Scientist: The target is a DUF4164 family protein from Lichenibacterium, with this sequence: MQPRTADRAARDAESLVAVIDAQRAEQRNAESLLSRLWEARDALRARGSEEARTRLEGLDRDIAAVAARVKQALKLQGELTMQLGQGRSDRGVSAG

The starting minibinder is: SSKEERVDAKFKKALKELEEAGKDEEVKILKKIRKKVKEAYKEAGGDKALAKDLAKEVLRKGLKYIKRKGFNDLQVFVLDILIEVAAN

In silico complex, binder last:
């Protein structure tokens, strides 16, 4: 007989879902940018100028930074999804 | 050692971690991707640019499939491998 405990659990689950959705959106954004950076890198390599070589070094740094954003978004999504499932499992011993 | 060897080492490390975690479905998927990447390197016949393009395509297609399945840890491993393949 704990209606406030059940209500709090529902709000906590909604908060986790909202954060997961935000991380999914960040993942999509970073993946789109990463794809564009890879295309720019391929185009720059095809031109082969000395100025392109200097720009390639900066572009490689940008690619690494955006890839790290994708990895971070994926890791957080996985951790929060696991936390959401564990929270529901801990609460209901015979949850079906 | 060559880039191909470094890429395969990343596959082996990821497979070991997934096996230790008991993630059998993810292990099966990653083994299929590893095989296709090895085939891509063999098909390229020493052409580094072609090898990169073929292996990138395999990994991007694999990521698309994995993303639909929601295997987030596997996505991270495959993305890390893709970054290694795409690097100079």
């Amino acid at each position: 007989m704990q209606p406030r405990t059940a209500d709090r659990a529902a709000r906590d689950a909604e908060s986790l879902v909202a954060v997961i959705d935000a991380q999914r959106a960040e993942q999509r954004n970073a993946e789109s940018l990463l794809s564009r950076l890879w295309e720019a890198r391929d185009a720059l390599r095809a031109r082969g100028s000395e100025e392109a070589r200097t720009r390639l070094e900066g572009l490689d740094r940008d690619i690494a930074a955006v890839a790290a954003r994708v990895k971070q978004a994926l890791k957080l999504q996985g951790e929060l999804t696991m936390q959401l499932g564990q929270g529901r499992s801990d609460r209901g011993v015979s949850a079906g | 050692s060559s880039k191909e060897e470094r890429v395969d080492a990343k596959f082996k490390k990821a497979l070991k971690e997934l096996e230790e975690a008991g993630k059998d479905e993810e292990v099966k998927i990653l083994k299929k991707i590893r095989k296709k990447v090895k085939e891509a390197y063999k098909e390229a016949g020493g052409d580094k640019a072609l090898a990169k393009d073929l292996a990138k395509e395999v990994l991007r297609k694999g990521l698309k499939y994995i993303k639909r399945k929601g295997f987030n840890d596997l996505q991270v491993f495959v993305l890390d491998i893709l970054i290694e393949v795409a690097a100079n």

All structures and mutation effects here come from computational prediction, not measurement.

Would S to T at position 2 be a step backward for this binder?

Colleague: No, the prediction is more like standing still. Threonine adds a methyl group in helix 1 and keeps the hydroxyl. Neither version has a reliable placement on the target, and the starting design remains the baseline.

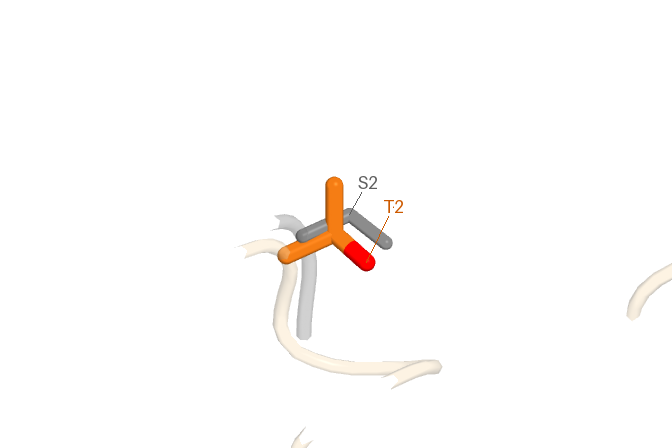
S to T at position 2, with the old side chain gray and the new one orange; target residues, blue in close-ups, are too distant to appear here. Each close-up shows one of several predicted models, with close polar atoms joined by dashes; the description keeps to bonds found in a majority of the models.

Scientist: Is binding preserved, improved, or reduced following D to E at position 80?

Colleague: Reduced, in the prediction. This helix 4 side chain keeps its charge and grows by a methylene group, but neither version docks convincingly, so contacts cannot explain the loss.

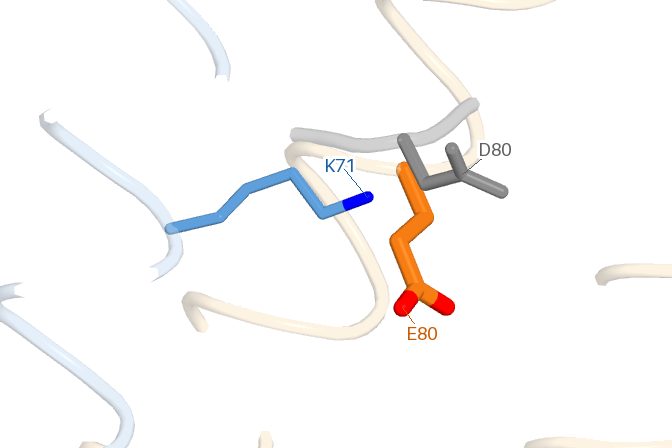
D to E at position 80, with target K71.

Scientist: Tell me whether F to K at position 77 leaves binding better or worse than the baseline.

Colleague: Neither; predicted binding looks about equal. An aromatic ring in helix 4 gives way to a flexible, positive side chain, and the binder's placement stays uncertain.

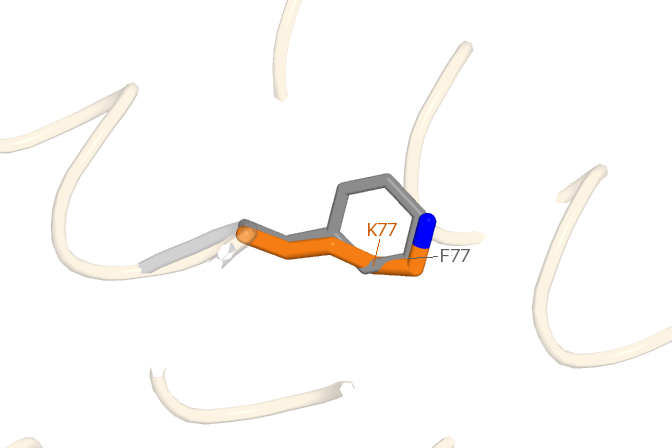
F to K at position 77, with no target residue near enough to draw.

Scientist: Would K to H at position 67 set the binder back?

Colleague: Yes, predicted binding worsens. Histidine is shorter than the helix 3 lysine and mostly uncharged, though without a trustworthy pose the cause is unclear.

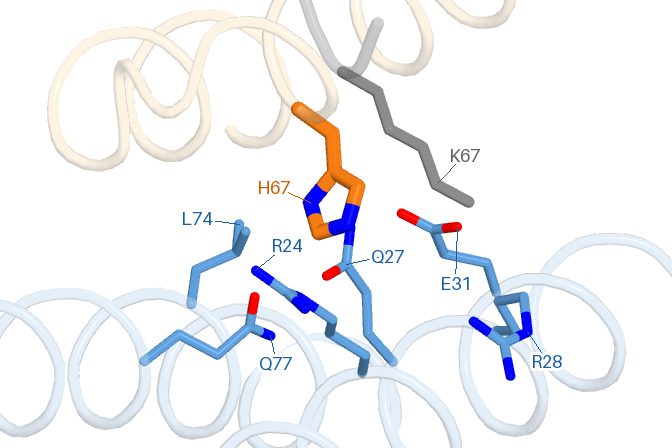
K to H at position 67, with target residues including Q27, R28 and E31.

Scientist: Does N to E at position 88 preserve, improve, or reduce binding?

Colleague: It is predicted to preserve it. The mutation adds negative charge to the loop at the binder's end, and the binder still has no settled site.

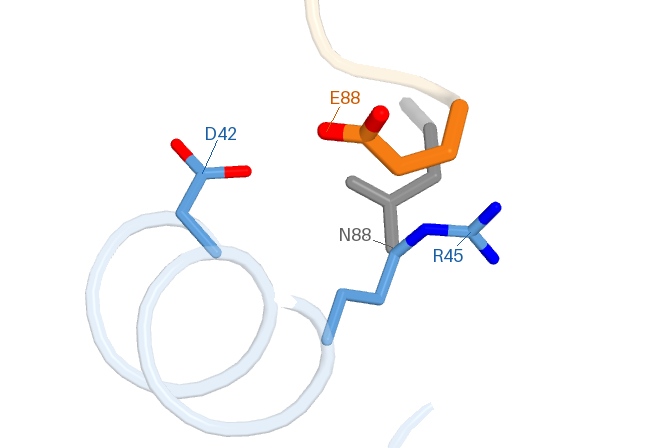
N to E at position 88, with target D42 and R45.

Scientist: Is binding better or worse with Q to S at position 75 together with V to K at position 76?

Colleague: Worse, as modelled. In helix 4, a polar side chain shrinks and its hydrophobic neighbour becomes charged. Docking remains uncertain, and neither mutation can be blamed separately.

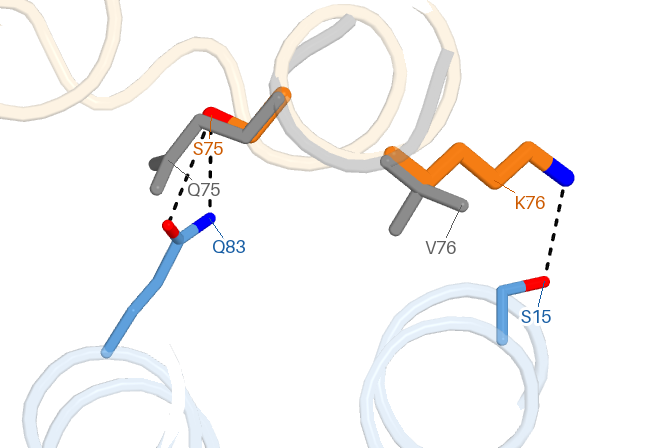
Q to S at position 75 and V to K at position 76, with target S15 and Q83.

Scientist: Would Q to N at position 75, on its own, be a step backward?

Colleague: Yes, binding is expected to weaken. Asparagine keeps the amide on a shorter arm, but there are no dependable contacts to show whether reach is what matters.

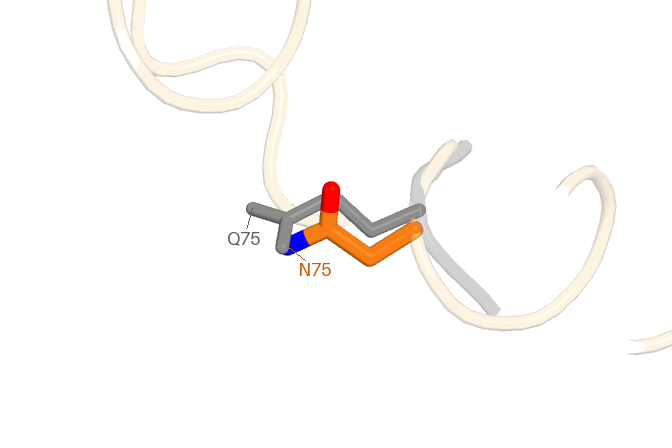
Q to N at position 75, with no target residue close enough to show.

Scientist: Is binding preserved, improved, or reduced after N to G at position 72 plus N to H at position 88?

Colleague: Reduced, by prediction. Glycine can loosen a helix, here helix 4, while histidine puts a ring in the terminal loop. With no credible pose, the cause stays open. The baseline is still the starting design.

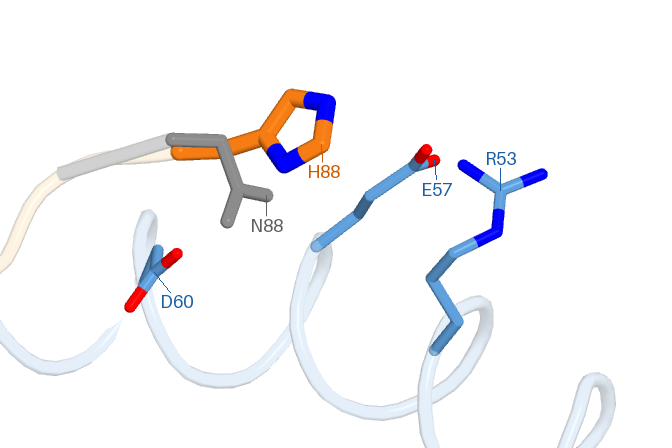
N to H at position 88, with target R53, E57 and D60.

Scientist: Tell me whether K to V at position 56 with A to Q at position 86 leaves binding better or worse.

Colleague: Far better in the prediction, and this mutant becomes the baseline. The binder now has a well-defined pose. Its Q86, in helix 4, rests against target W38 and makes a backbone hydrogen bond with target R41. Its V56, in helix 3, has no consistent target contact.

Glutamine may supply reach that alanine lacks, and removing a lysine may ease the approach to an arginine-bearing surface. The mutations arrive together, so neither earns the credit alone.

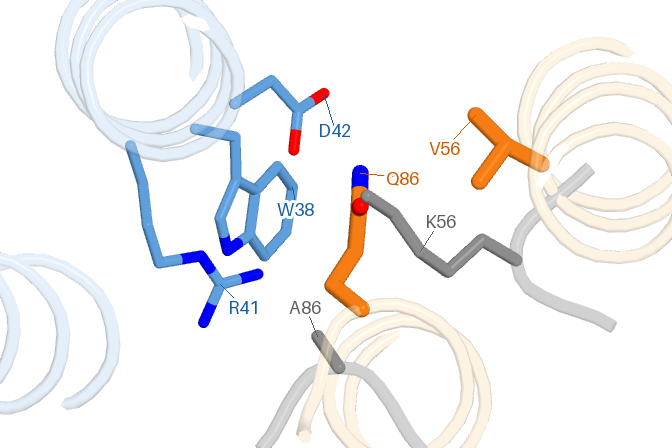
K to V at position 56 and A to Q at position 86, with target W38, R41 and D42.

Scientist: Would N to E at position 72 combined with D to E at position 80 be a step backward?

Colleague: Yes, predicted binding worsens sharply. In the baseline, binder N72 lies against target L74, and binder D80 forms a salt bridge with target K71. The mutant no longer docks reliably. A charge beside leucine could be costly, and a longer acid could fit the lysine poorly. The position 80 mutation is also unfavorable alone in the starting design, but its share here is unknown.

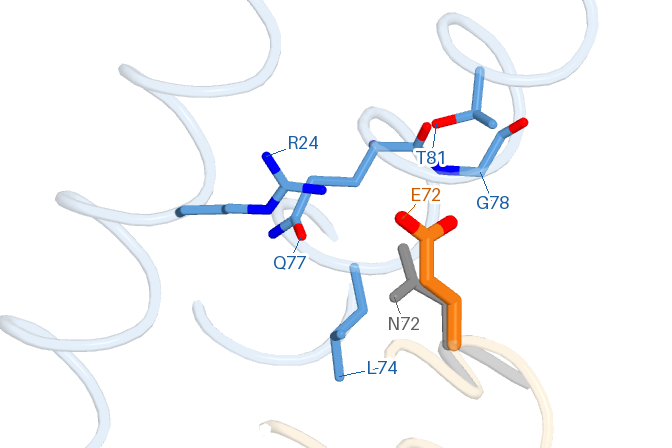
N to E at position 72, with target residues including L74, Q77 and G78.

Scientist: Is binding preserved, improved, or reduced following L to I at position 79?

Colleague: Greatly improved, as computed, so I79 joins the baseline. Leucine at this helix 4 position touches target V70 and K71, and isoleucine also reaches target A67. Branching nearer the backbone may suit this patch of small hydrophobic residues and lysine's hydrocarbon stem.

The binder shifts as well. Its K52 switches salt bridge partners from target D42 to D60, and its D53 pairs with target R41 and leans on R45. Binder N72 leaves target L74, and binder Q75 loses a hydrogen bond to target Q27. The gain may therefore reflect the whole rearrangement.

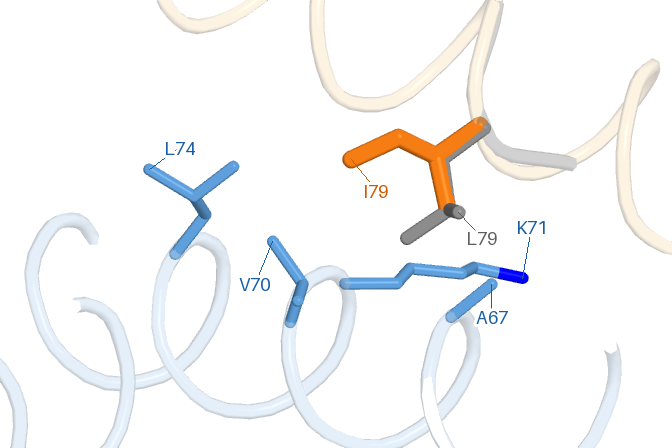
L to I at position 79, with target A67, V70, K71 and L74.

Scientist: Does I to E at position 79 leave binding better or worse than the baseline?

Colleague: Far worse, according to the prediction. Isoleucine's fit against target A67, V70 and K71 gives way to an uncertain pose. Burying a carboxylate on that largely nonpolar patch probably costs more than the nearby lysine can repay.

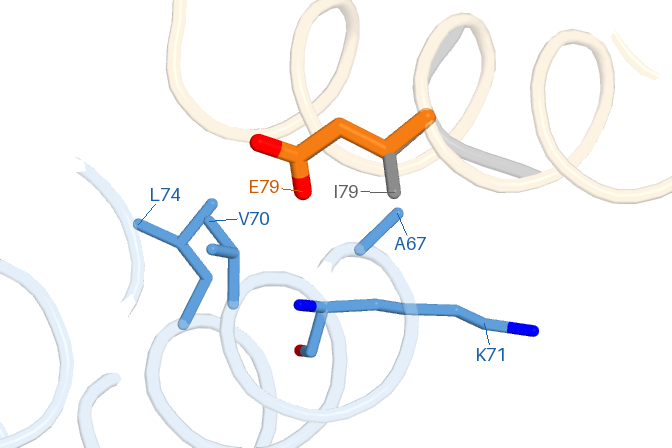
I to E at position 79, with target A67, V70, K71 and L74.

Scientist: Would I to F at position 79 be a step backward?

Colleague: No, predicted binding holds about level, and the baseline keeps I79. Phenylalanine covers target A67, V70 and K71 and extends to L34. The pose moves, and binder N72 hydrogen-bonds to the backbone of target L74. Binder K52 returns from target D60 to D42, close to the like-charged R41, while binder D53 loses its bridge to target R41 and its packing on R45. The gains and losses may roughly cancel.

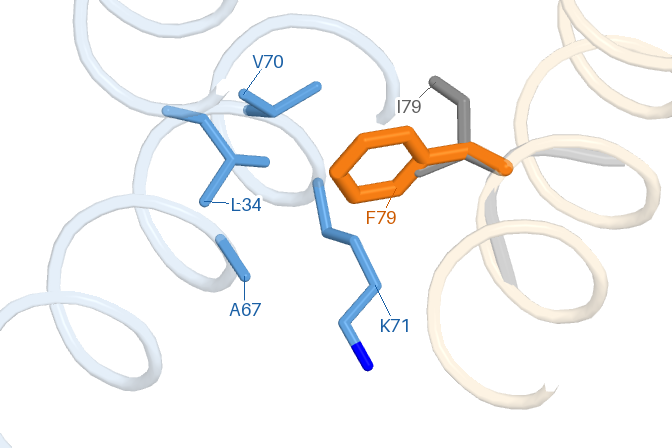
I to F at position 79, with target L34, A67, V70 and K71.

Scientist: Is binding preserved, improved, or reduced with D to S at position 53?

Colleague: Much reduced, in the model. Binder D53, in helix 3, forms salt bridges with target R41 and R45, whereas neutral serine makes no lasting contact. The binder shifts, separating its K52 from target D60 and its R60 from target W38 and D42. New contacts, such as binder Q86 against target W38, do not appear to compensate. The aspartate seems to hold helix 3 in place.

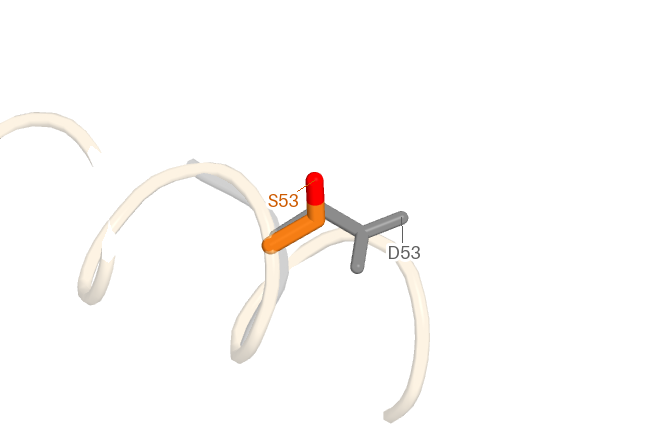
D to S at position 53, with no target residue within drawing range.

Scientist: Tell me whether D to E at position 53 makes binding better or worse.

Colleague: Predicted binding is far worse. Glutamate keeps the charge yet fails to hold target R41 and R45. The pose shifts again, with binder K52 losing target D60 and approaching the positive R41, and binder R60 losing target W38 and D42. Together with the serine mutant, this suggests that aspartate's length matters as well as its charge.

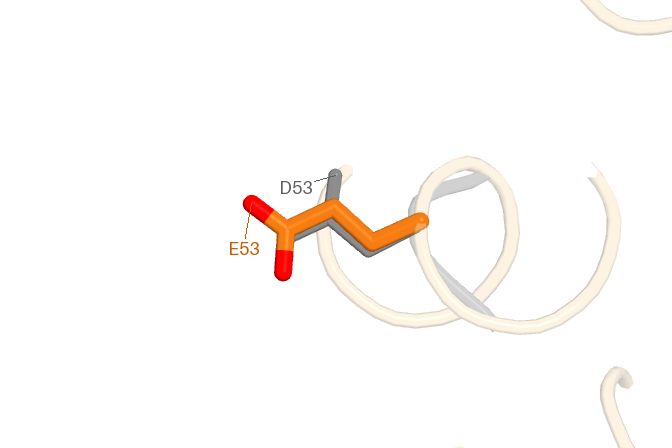
D to E at position 53, with no target residue nearby to draw.

Scientist: Would R to Y at position 60 set this binder back?

Colleague: Yes, a long way in predicted binding. Binder R60, in helix 3, lies against target W38 and forms a salt bridge with target D42. Tyrosine keeps the tryptophan contact but has no positive charge for the bridge, a likely reason for the drop. Binder L82 also loses target W38, and binder Q86 loses its hydrogen bond to target D60 and its contact with I63, although binder N72 regains target L74.

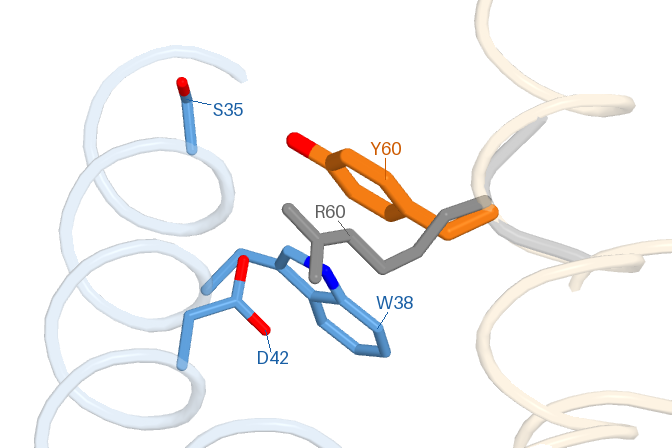
R to Y at position 60, with target S35, W38 and D42.

Scientist: Does I to V at position 79 preserve, improve, or reduce binding?

Colleague: It reduces predicted binding heavily. Valine touches target L74 instead of A67, V70 and K71. In the shifted pose, binder D53 loses its bridge to target R41 and sits near the negative D42, while binder K52 comes near target R41. Valine branches like isoleucine but is a carbon smaller, so it may fill the patch too poorly to keep the distant charges aligned.

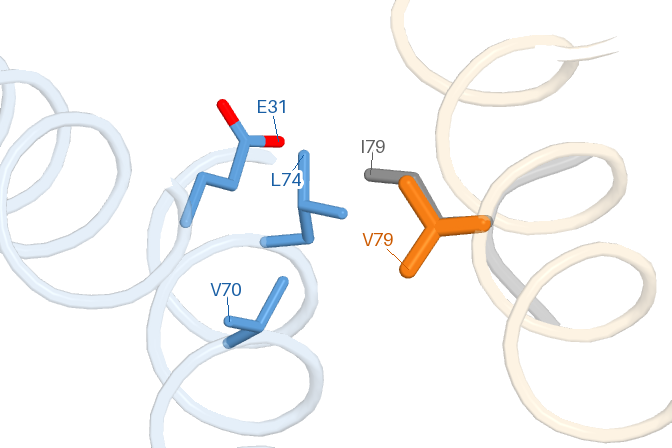
I to V at position 79, with target E31, V70 and L74.

Scientist: Is binding better or worse than the baseline after R to W at position 60?

Colleague: Far worse, as predicted. Tryptophan still meets target W38 but gives up the salt bridge to D42. Binder Q86 loses target A64, while binder N72 picks up target L74. Both aromatic replacements fare badly, which suggests that packing here cannot substitute for arginine's charge.

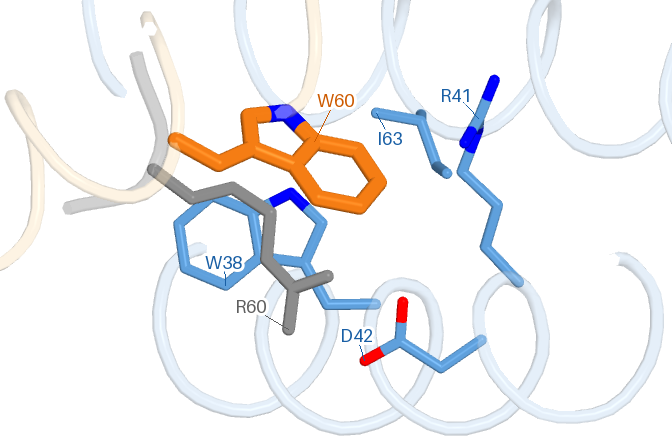
R to W at position 60, with target W38, R41, D42 and I63.

Scientist: Would Q to I at position 86 be a step backward?

Colleague: No, a predicted step forward, and this mutant becomes the baseline. Beforehand, binder Q86 hydrogen-bonds to target D60 and touches I63 and A64. Isoleucine gives up that bond but nestles among target W38, R41, D60, I63 and A64. Binder V56 now meets target W38, and binder I83 meets target A64. Broader nonpolar packing, probably including the carbon portions of the charged residues, seems to outweigh the hydrogen bond.

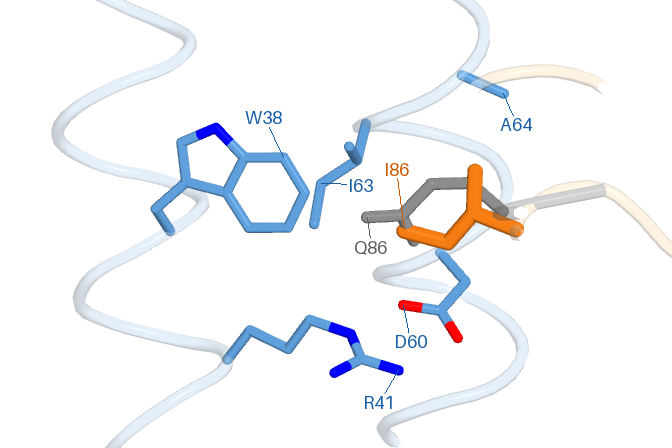
Q to I at position 86, with target W38, R41, D60, I63 and A64.

Scientist: Which design comes out best overall?

Colleague: The one carrying K to V at position 56, L to I at position 79 and A to I at position 86, by way of Q. It is predicted to bind far better than the start, with a confidently modelled interface.

Its sequence is: SSKEERVDAKFKKALKELEEAGKDEEVKILKKIRKKVKEAYKEAGGDKALAKDLAVEVLRKGLKYIKRKGFNDLQVFVIDILIEVIAN

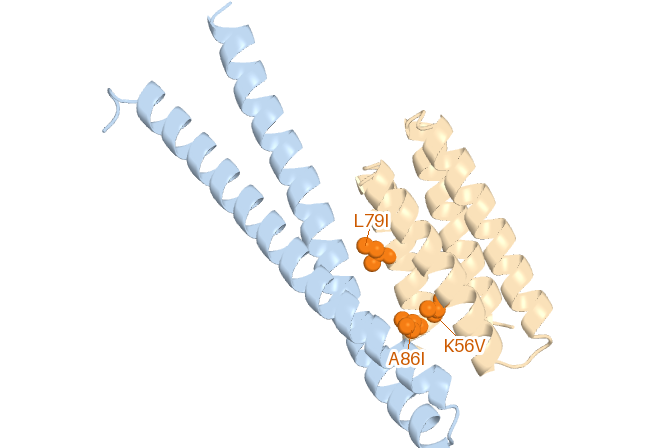
The whole final complex, with the target pale blue, the binder pale orange, and side chains that differ from the start as orange spheres.

Scientist: What does this target want from a binder?

Colleague: The predictions favor a hydrophobic face on helix 4 and well-placed charges on helix 3. Binder position 79 does best with isoleucine or phenylalanine against target A67, V70 and K71, and position 86 with isoleucine beside target W38 and I63. Binder V56 and L82 add packing on target W38, binder I83 covers target A64, A67 and A68, and binder Q75 and V76 meet target L74, though the separate value of these contacts is unknown.

Among the charges, the predictions favor a short acid at binder position 53, facing target R41, R45 and R53, and arginine at binder position 60, engaging target W38 and D42. Further salt bridges link binder K52, E57, K67 and D80 to target D60, R45, E31 and K71, respectively, although binder E57 also sits near the like-charged target D42.

In the binder, they argue against glutamate, valine or a return to leucine at 79, serine or glutamate at 53, tyrosine or tryptophan at 60, and probably glutamate at 80. Even conservative swaps deserve care, because a difference of one carbon can move the modelled binder and change which charges meet.